# Reading a nanobody interface on an Actinomadura DUF3024 protein

A tryptophan stands out on one helix of the target, a DUF3024 domain-containing protein from Actinomadura. Glutamates share its helix, and a second tryptophan lies on a nearby strand among other hydrophobic side chains. The binder is a nanobody with three loops, CDR1 to CDR3, on a supporting framework.

Target sequence: MGQTSLIRYRVRRAVQHRYLEWRALRNRDIVMAHLDALVPPLERRGWRCVKTYEPDVVPVRVPLLRIYGADIAMTLCVLAVPYGLWSYYEAARGRDAWFCPCGDAEWAAETVDEFLRERSSTR

Starting nanobody: EVKLVESGGGLVQPGGSLRLSCAASGFTSSIEYMGWYRQTPGKQRDLVADIKRSGTTYYGDSVKGRFTISRDNTKNTVYLQMNSLKPEDTAVYYCAAHVRGLINNAYWGQGTQVTVSS

Co-folded model of the target and the binder:
Amino acid sequence: MGQTSLIRYRVRRAVQHRYLEWRALRNRDIVMAHLDALVPPLERRGWRCVKTYEPDVVPVRVPLLRIYGADIAMTLCVLAVPYGLWSYYEAARGRDAWFCPCGDAEWAAETVDEFLRERSSTR
Amino acid sequence: EVKLVESGGGLVQPGGSLRLSCAASGFTSSIEYMGWYRQTPGKQRDLVADIKRSGTTYYGDSVKGRFTISRDNTKNTVYLQMNSLKPEDTAVYYCAAHVRGLINNAYWGQGTQVTVSS
């Protein structure tokens, strides 16, 4: 297995990620609805949320929800996944990472809360 | 080489019970979520129940109080106890395992048919 196999693998993953982002951009109303639904349960748990749904000047970008605490933050987006499902991803400079399924905003907010409190306690 | 193997589906009368099992193997990272989805023809898959590695559970509104999800982390196996089954629970049930990481989001089993009929 030579360099060509590794290059093909890396290219395939990059193309897959761009396709998932493109799917999210074509369904902005669904994506924004999932992000909007997450805000009230997060705010009830003491987190501040900032919506970055519209690009200012640059090319179209997937909607982002920035979530802040005293000395910790994370950014979520929503991407389409197989079988008509949607999931929250942690957005990290083009290396989005699956976080939890969409569908129940209370459960997702609890998941975010647990994750951020655990990350804060180990800083 | 990652594999999810479902079992326990079948035909049952309304009011009956079934227990689904799903054994996961070949994972190199811990599985953050294991759960059950269901799908009827012509519709998308719906989340039925999910359980975190920590043991925290979620249930769809239509199954709360009737279904119980549980997980054995030492065997990487998830169970769904389905009681008081109704005809509207008829579907193909899919096991899912979610690993937190890169863009790949979920691993799926082949599905097991549950039919609730007189």

All structures and outcomes here are computed predictions, and real binding may differ. Residues are numbered sequentially along each chain, without an antibody scheme. Each trial mutates the reference, the best nanobody so far, and is compared with it.

1. What happens when K52T in CDR2 and N105S in CDR3 introduce small hydroxyl side chains? The variant ranks lower. In the reference, binder Lys52 lies against target Trp107, hydrogen-bonds to Thr111 and forms a salt bridge with Glu114, while binder Asn105 meets target Val81 and Trp98. The variant cannot be placed reliably, so losing lysine's reach and charge is only a plausible cause.

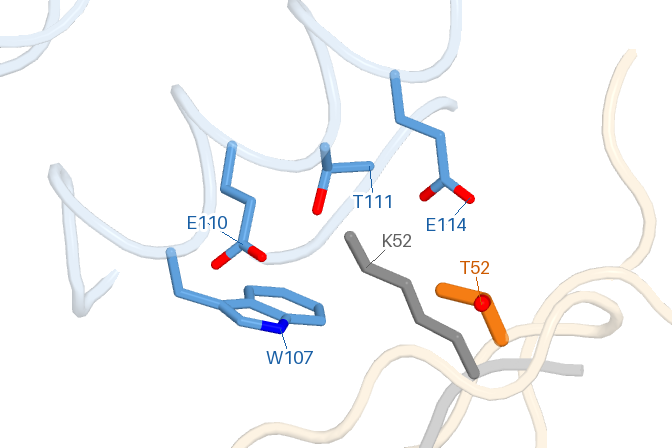
K52T is shown with the old side chain gray, the new one orange, and target Trp107, Glu110, Thr111 and Glu114 blue. Throughout, dashed lines are the polar contacts of just the one model drawn; the description keeps to bonds found in a majority of the models.

2. How does N105W, a much larger side chain in CDR3, fare? Computed binding is about the same. The tryptophan keeps asparagine's contacts with target Val81 and Trp98 and adds Pro82, Tyr83 and Leu85. Binder Gln44 and Arg100 also gain hydrogen bonds to the target backbone. A broader interface need not rank higher, and the reference stays.

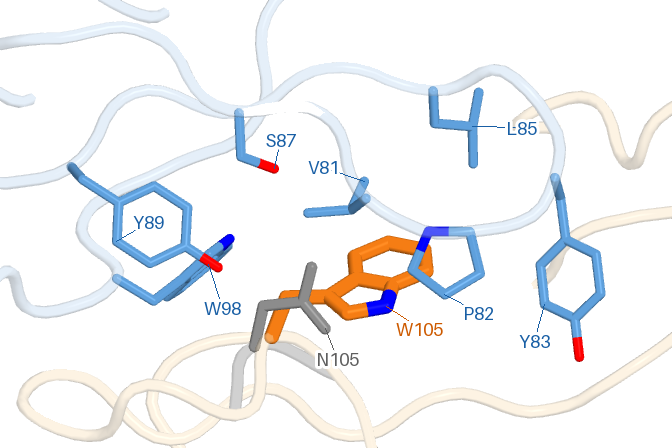
N105W appears beside target Val81, Pro82, Tyr83, Leu85 and Trp98.

3. What comes of two conservative mutations, T56S in CDR2 and R100K in CDR3? The ranking hardly moves. Binder Thr56 only grazes target Trp107, Glu110 and Glu114, and binder Arg100 rests against target Phe99 and Phe115. Keeping the hydroxyl and the positive charge may suffice, though the variant's structure is too uncertain to tell.

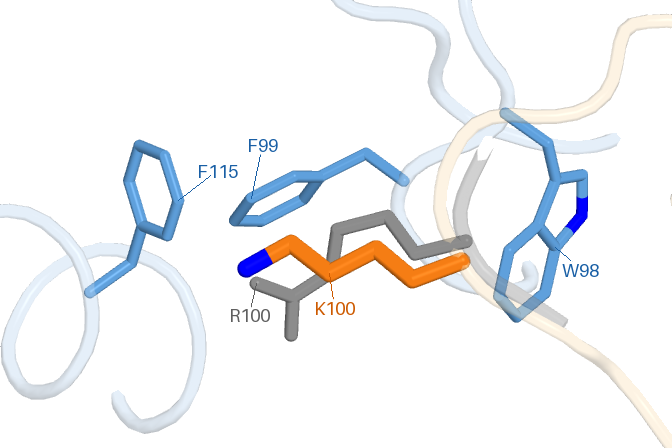
R100K is drawn with target Trp98, Phe99 and Phe115.

4. What if K52A and I103S shorten side chains in CDR2 and CDR3? The pair is expected to reduce affinity. Binder Ile103 normally nestles against target His17, Leu20 and Tyr89, with a backbone hydrogen bond to Tyr89. Serine offers little hydrophobic surface, and alanine cannot form lysine's salt bridge. Either loss could matter, and no dependable model shows the new contacts.

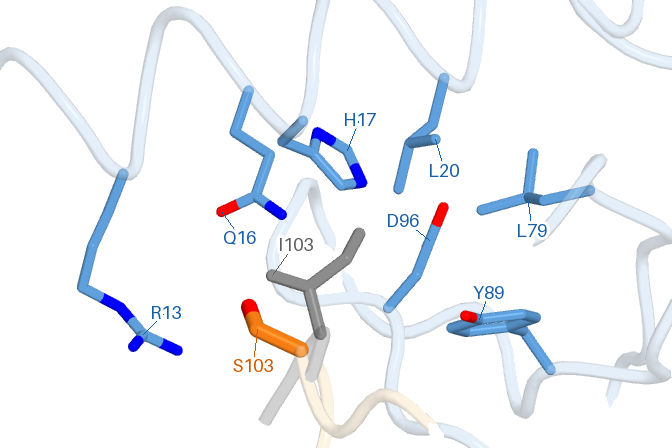
I103S is overlaid on the reference pose near target His17, Leu20 and Tyr89.

5. Does a flexible, nonpolar side chain, introduced by N105M, make a difference? The variant ranks about level with the reference. Methionine touches target Pro82 in place of Val81 and Trp98. Together with the tryptophan result, this suggests that asparagine's particular contacts are replaceable.

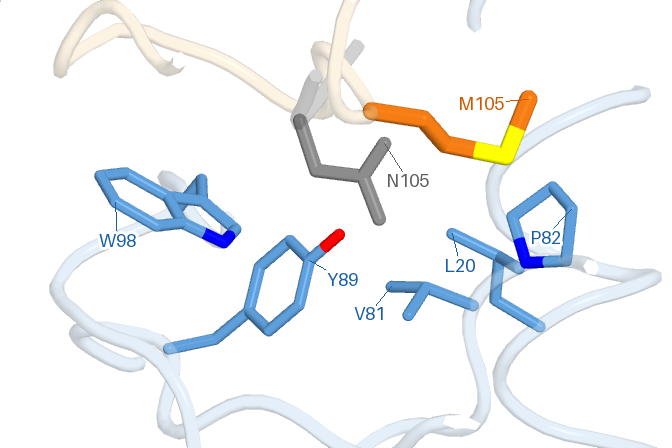
N105M is shown among target Val81, Pro82, Tyr89 and Trp98.

6. How do Y33R in CDR1 and Y58E in CDR2, which trade rings for charges, affect the design? It becomes a poorer predicted binder. Both tyrosines flank target Trp107, with binder Tyr33 also meeting target Trp98 and Cys100, and binder Tyr58 meeting target Asp104. The new arrangement is unresolved, but arginine may suit the nonpolar patch badly, and Asp104 may repel glutamate.

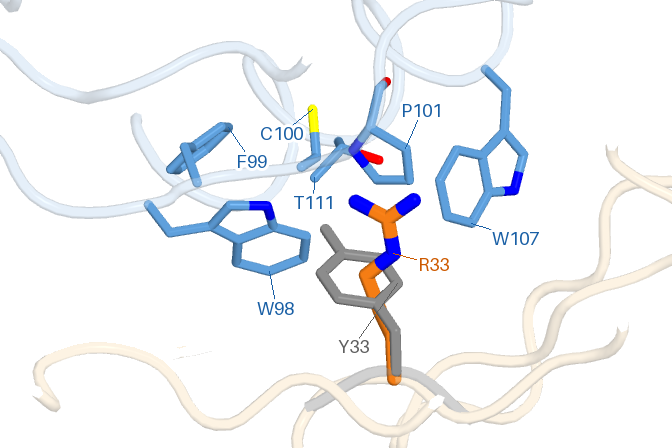
Y33R is laid onto the reference pose beside target Trp98, Cys100 and Trp107.

7. What does an aromatic ring do in CDR3 with I103Y? Predicted affinity is essentially unchanged. Tyrosine keeps the contact with target His17 and the backbone hydrogen bond to Tyr89, while exchanging packing against Leu20 and Tyr89 for Asp96. The position seems to accept more than one bulky shape.

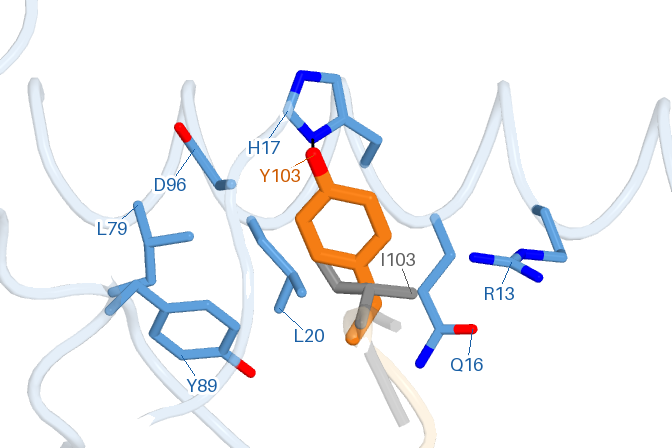
I103Y appears with target His17, Leu20, Tyr89 and Asp96.

8. What follows when Y33I removes a ring from CDR1 and H98W enlarges one in CDR3? Computed binding goes up, and this variant becomes the reference. Binder Ile33 retains tyrosine's contacts with target Trp98, Cys100 and Trp107 and adds Pro101. The binder's new Trp98 meets the target's own Trp98, as histidine does, and also reaches target Val81, which binder Asn105 gives up. Binder Arg100 gains contact with target Trp98 and a hydrogen bond to the Phe99 backbone. A closer hydrophobic fit is a likely reason, though neither mutation can take the credit alone.

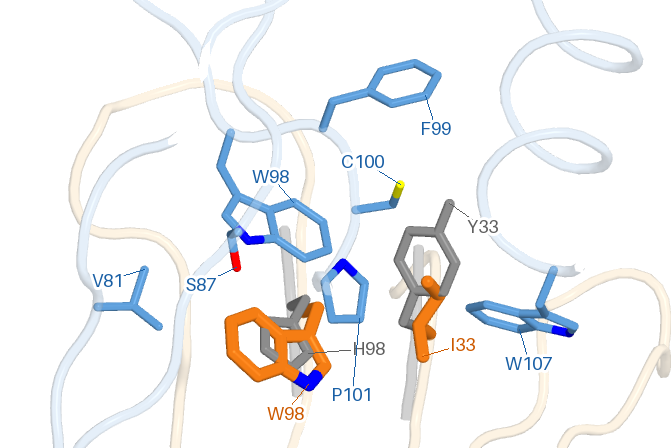
Y33I and H98W are drawn with target Val81, Trp98, Cys100, Pro101 and Trp107.

9. How does this reference respond to K52L with I103P? It ranks far lower with them. Binder Lys52 now pairs with both target Glu110 and Glu114, which leucine cannot do. Proline restricts the backbone and lacks an amide hydrogen, so it could disturb the bond from binder position 103 to target Tyr89. Both explanations are inferences, since the variant has no trustworthy placement.

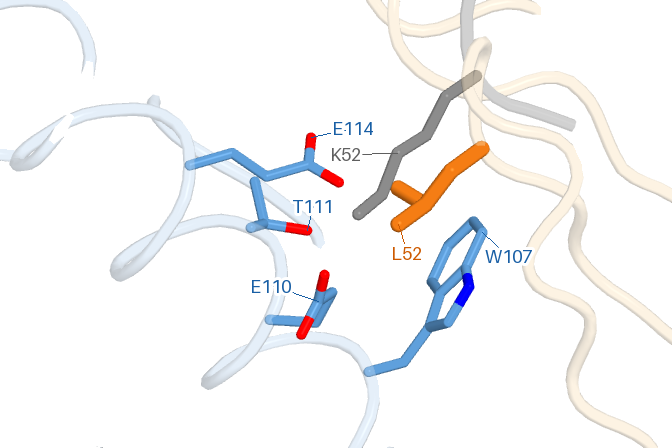
K52L is shown beside target Trp107, Glu110, Thr111 and Glu114.

10. What about two neutral amides in CDR2, K52Q and T56N? Computed binding goes down sharply. Glutamine can hydrogen-bond but brings no charge to the target's glutamates. Binder Thr56 only brushes target Trp107 and Glu110, making the lost lysine the likelier cause, although the mutations are not separated and the new contacts are uncertain.

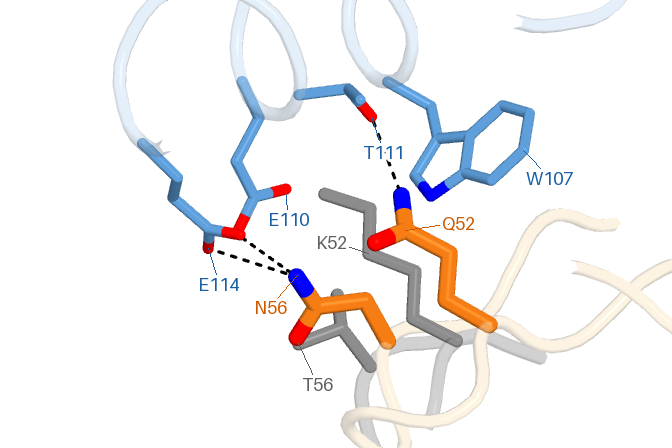
K52Q and T56N appear with target Trp107, Glu110, Thr111 and Glu114.

11. Where does the charge reversal K52D, combined with V99Y in CDR3, leave the design? It is a much poorer predicted binder. Aspartate would put a negative charge near target Glu110 and Glu114, where repulsion is plausible. Binder Val99 has only marginal contact with target Trp98, and without a reliable structure the tyrosine's role is unknown.

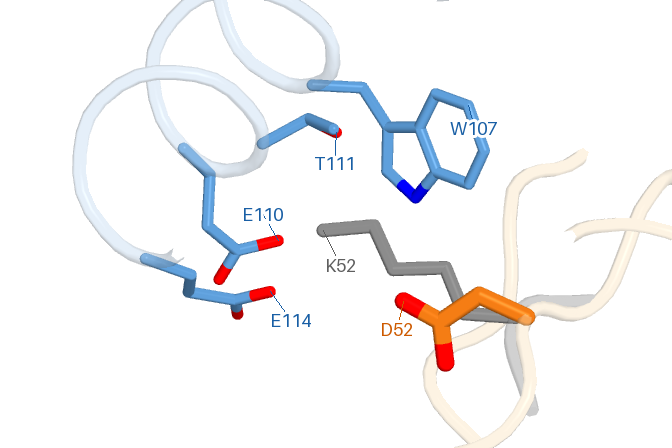
K52D is superimposed on the reference pose near target Trp107, Glu110 and Glu114.

12. Does I103F, a ring without tyrosine's hydroxyl, shift the prediction? The rank stays about the same. Phenylalanine lies against target Arg13 and Gln16, giving up His17, Leu20 and the backbone bond to Tyr89. The new contacts may offset the old, so that hydrogen bond does not appear indispensable.

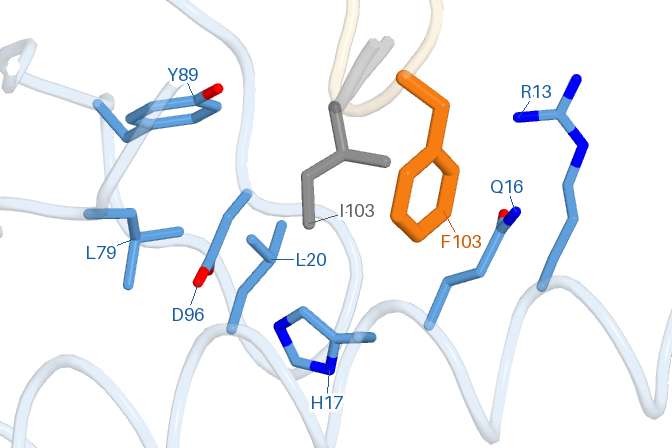
I103F is drawn among target Arg13, Gln16, His17, Leu20 and Tyr89.

13. What happens when N105G removes a CDR3 side chain altogether? The mutation is expected to enhance affinity greatly and joins the reference. Asparagine only skims target Trp98 by this stage, and glycine just skims Trp98 and Tyr89. The larger changes lie nearby: binder Trp98 gains target Pro101, binder Asn104 gains target Pro82, and binder Ile103 trades packing against target Tyr89 for Gln16. Glycine takes little room and allows unusual backbone angles, which may let the loop settle in a way that larger residues do not.

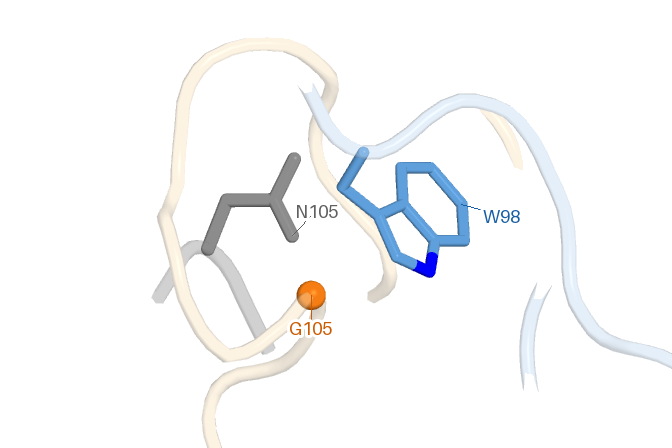
N105G is shown next to target Trp98.

14. How does Y58N, which replaces a CDR2 ring with a small amide, compare? Computed binding holds roughly steady, and tyrosine stays in the reference. Asparagine still meets target Asp104 and Trp107, while the backbones of binder Thr57 and Gly101 gain hydrogen bonds to target Trp107 and Arg13, respectively. A ring seems optional here.

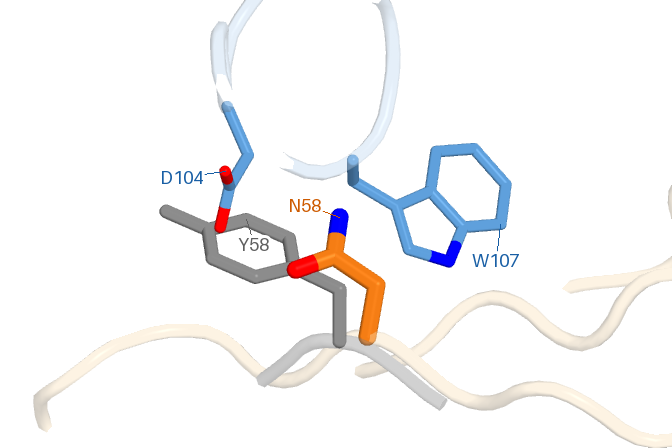
Y58N appears beside target Asp104 and Trp107.

15. What results from pairing I103L with G105M in CDR3? The variant ranks far lower. Leucine keeps target His17 and Leu20 and lies against Tyr89 and Asp96, but loses Arg13, Gln16 and the backbone bond to Tyr89. Methionine finds no lasting partner, and binder Asn104 moves from target Pro82 to Gln16. Since position 103 tolerates other bulky residues and methionine merely matches asparagine in trial 5, losing glycine is the likelier cause, though it is not isolated here.

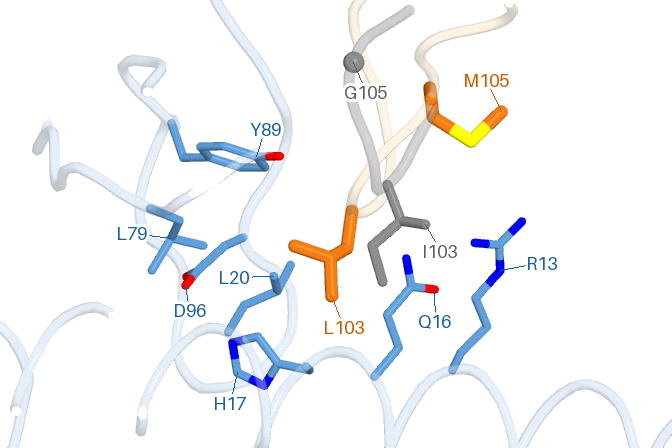
I103L and G105M are drawn with target Arg13, Gln16, His17, Leu20, Tyr89 and Asp96.

16. What if K52Y puts a ring in CDR2 while G105R puts a positive charge in CDR3? Together they are expected to reduce affinity substantially. Tyrosine cannot reproduce lysine's salt bridges to target Glu110 and Glu114, and arginine adds bulk where glycine sits lightly by target Tyr89 and Trp98. Both could contribute, but the modelled complex is too uncertain to show how.

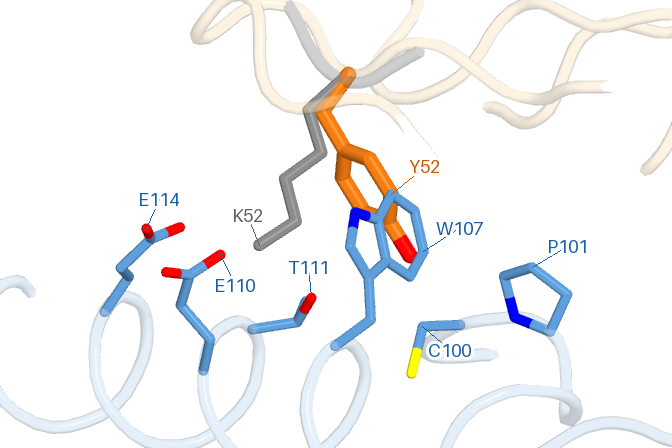
K52Y is overlaid on the reference pose among target Trp107, Glu110, Thr111 and Glu114.

17. How do the neighbouring CDR2 mutations T56S and T57F fare? They give a better predicted binder, which becomes the reference. Where binder Thr56 makes only glancing contact, Ser56 hydrogen-bonds to target Glu110 and, through its backbone, to Trp107. Binder Phe57, like the threonine it replaces, scarcely meets target Trp107. Binder Ile33 and Tyr58 pick up target Cys100 and Gly103, respectively, while binder Asp50 leaves target Trp107. The loop may be reseating, but serine cannot be credited alone, particularly as T56S with R100K leaves the rank level in trial 3.

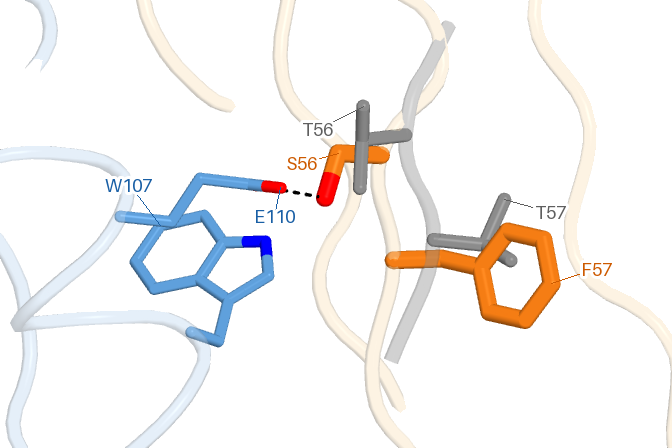
T56S and T57F are shown with target Trp107 and Glu110.

18. What does restoring the CDR1 tyrosine with I33Y do alongside N104S in CDR3? Computed binding goes down steeply. Tyrosine keeps isoleucine's contacts and adds target Trp98 and a hydrogen bond to Thr111, while serine loosens asparagine's contact with target Pro82. Binder Asp50 returns to target Trp107, but binder Ser56 loses its backbone bond there, and binder Tyr58 and Ile103 lose target Gly103 and Gln16, respectively. Local gains may come at the cost of fit elsewhere, with either mutation potentially responsible.

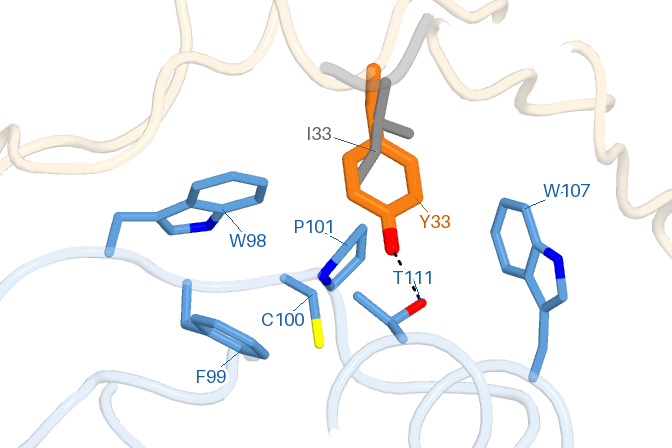
I33Y appears among target Trp98, Cys100, Pro101, Trp107 and Thr111.

The best design overall comes from trial 17. It carries Y33I, T56S, T57F, H98W and N105G, ranks far higher than the start and has a confidently modelled interface.

Final nanobody: EVKLVESGGGLVQPGGSLRLSCAASGFTSSIEIMGWYRQTPGKQRDLVADIKRSGSFYYGDSVKGRFTISRDNTKNTVYLQMNSLKPEDTAVYYCAAWVRGLINGAYWGQGTQVTVSS

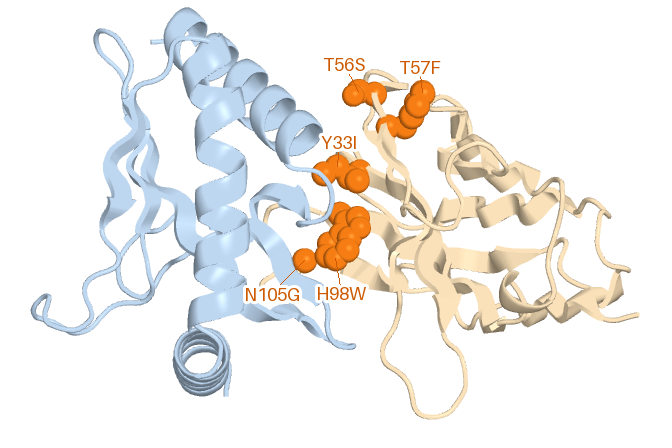
The whole final complex shows the target in pale blue and the binder in pale orange, with side chains that differ from the start as orange spheres.

At the target's Trp107 helix, the predictions favor lysine at binder position 52, long enough to lie along the ring and bring a positive charge to target Glu110, Thr111 and Glu114. Every variant that replaces it ranks lower, although each carries a second mutation. Nearby, binder Ser56 and Phe57 are favored as a pair, with serine supplying hydrogen bonds, and position 58 accepts tyrosine or asparagine.

Over target Val81, Trp98, Cys100 and Pro101, the predictions favor the hydrophobic combination of binder Ile33 and Trp98, with binder Arg100 alongside bonding to the backbone of target Phe99. Binder position 103 appears to suit a bulky, largely nonpolar side chain facing the target's His17 helix. Glycine at binder position 105 is the clearest single preference, accompanied by binder Asn104 resting on target Pro82. Framework residues Tyr37, Gln44, Arg45 and Trp108 cover target Tyr83 to Leu85, though no trial tests them.

The predictions argue against removing or reversing the charge at binder position 52, placing charges at 33 and 58 together, giving 105 a side chain again, or combining Tyr33 with Ser104. They appear to favor loops that fit as a whole over extra contacts from any one large residue.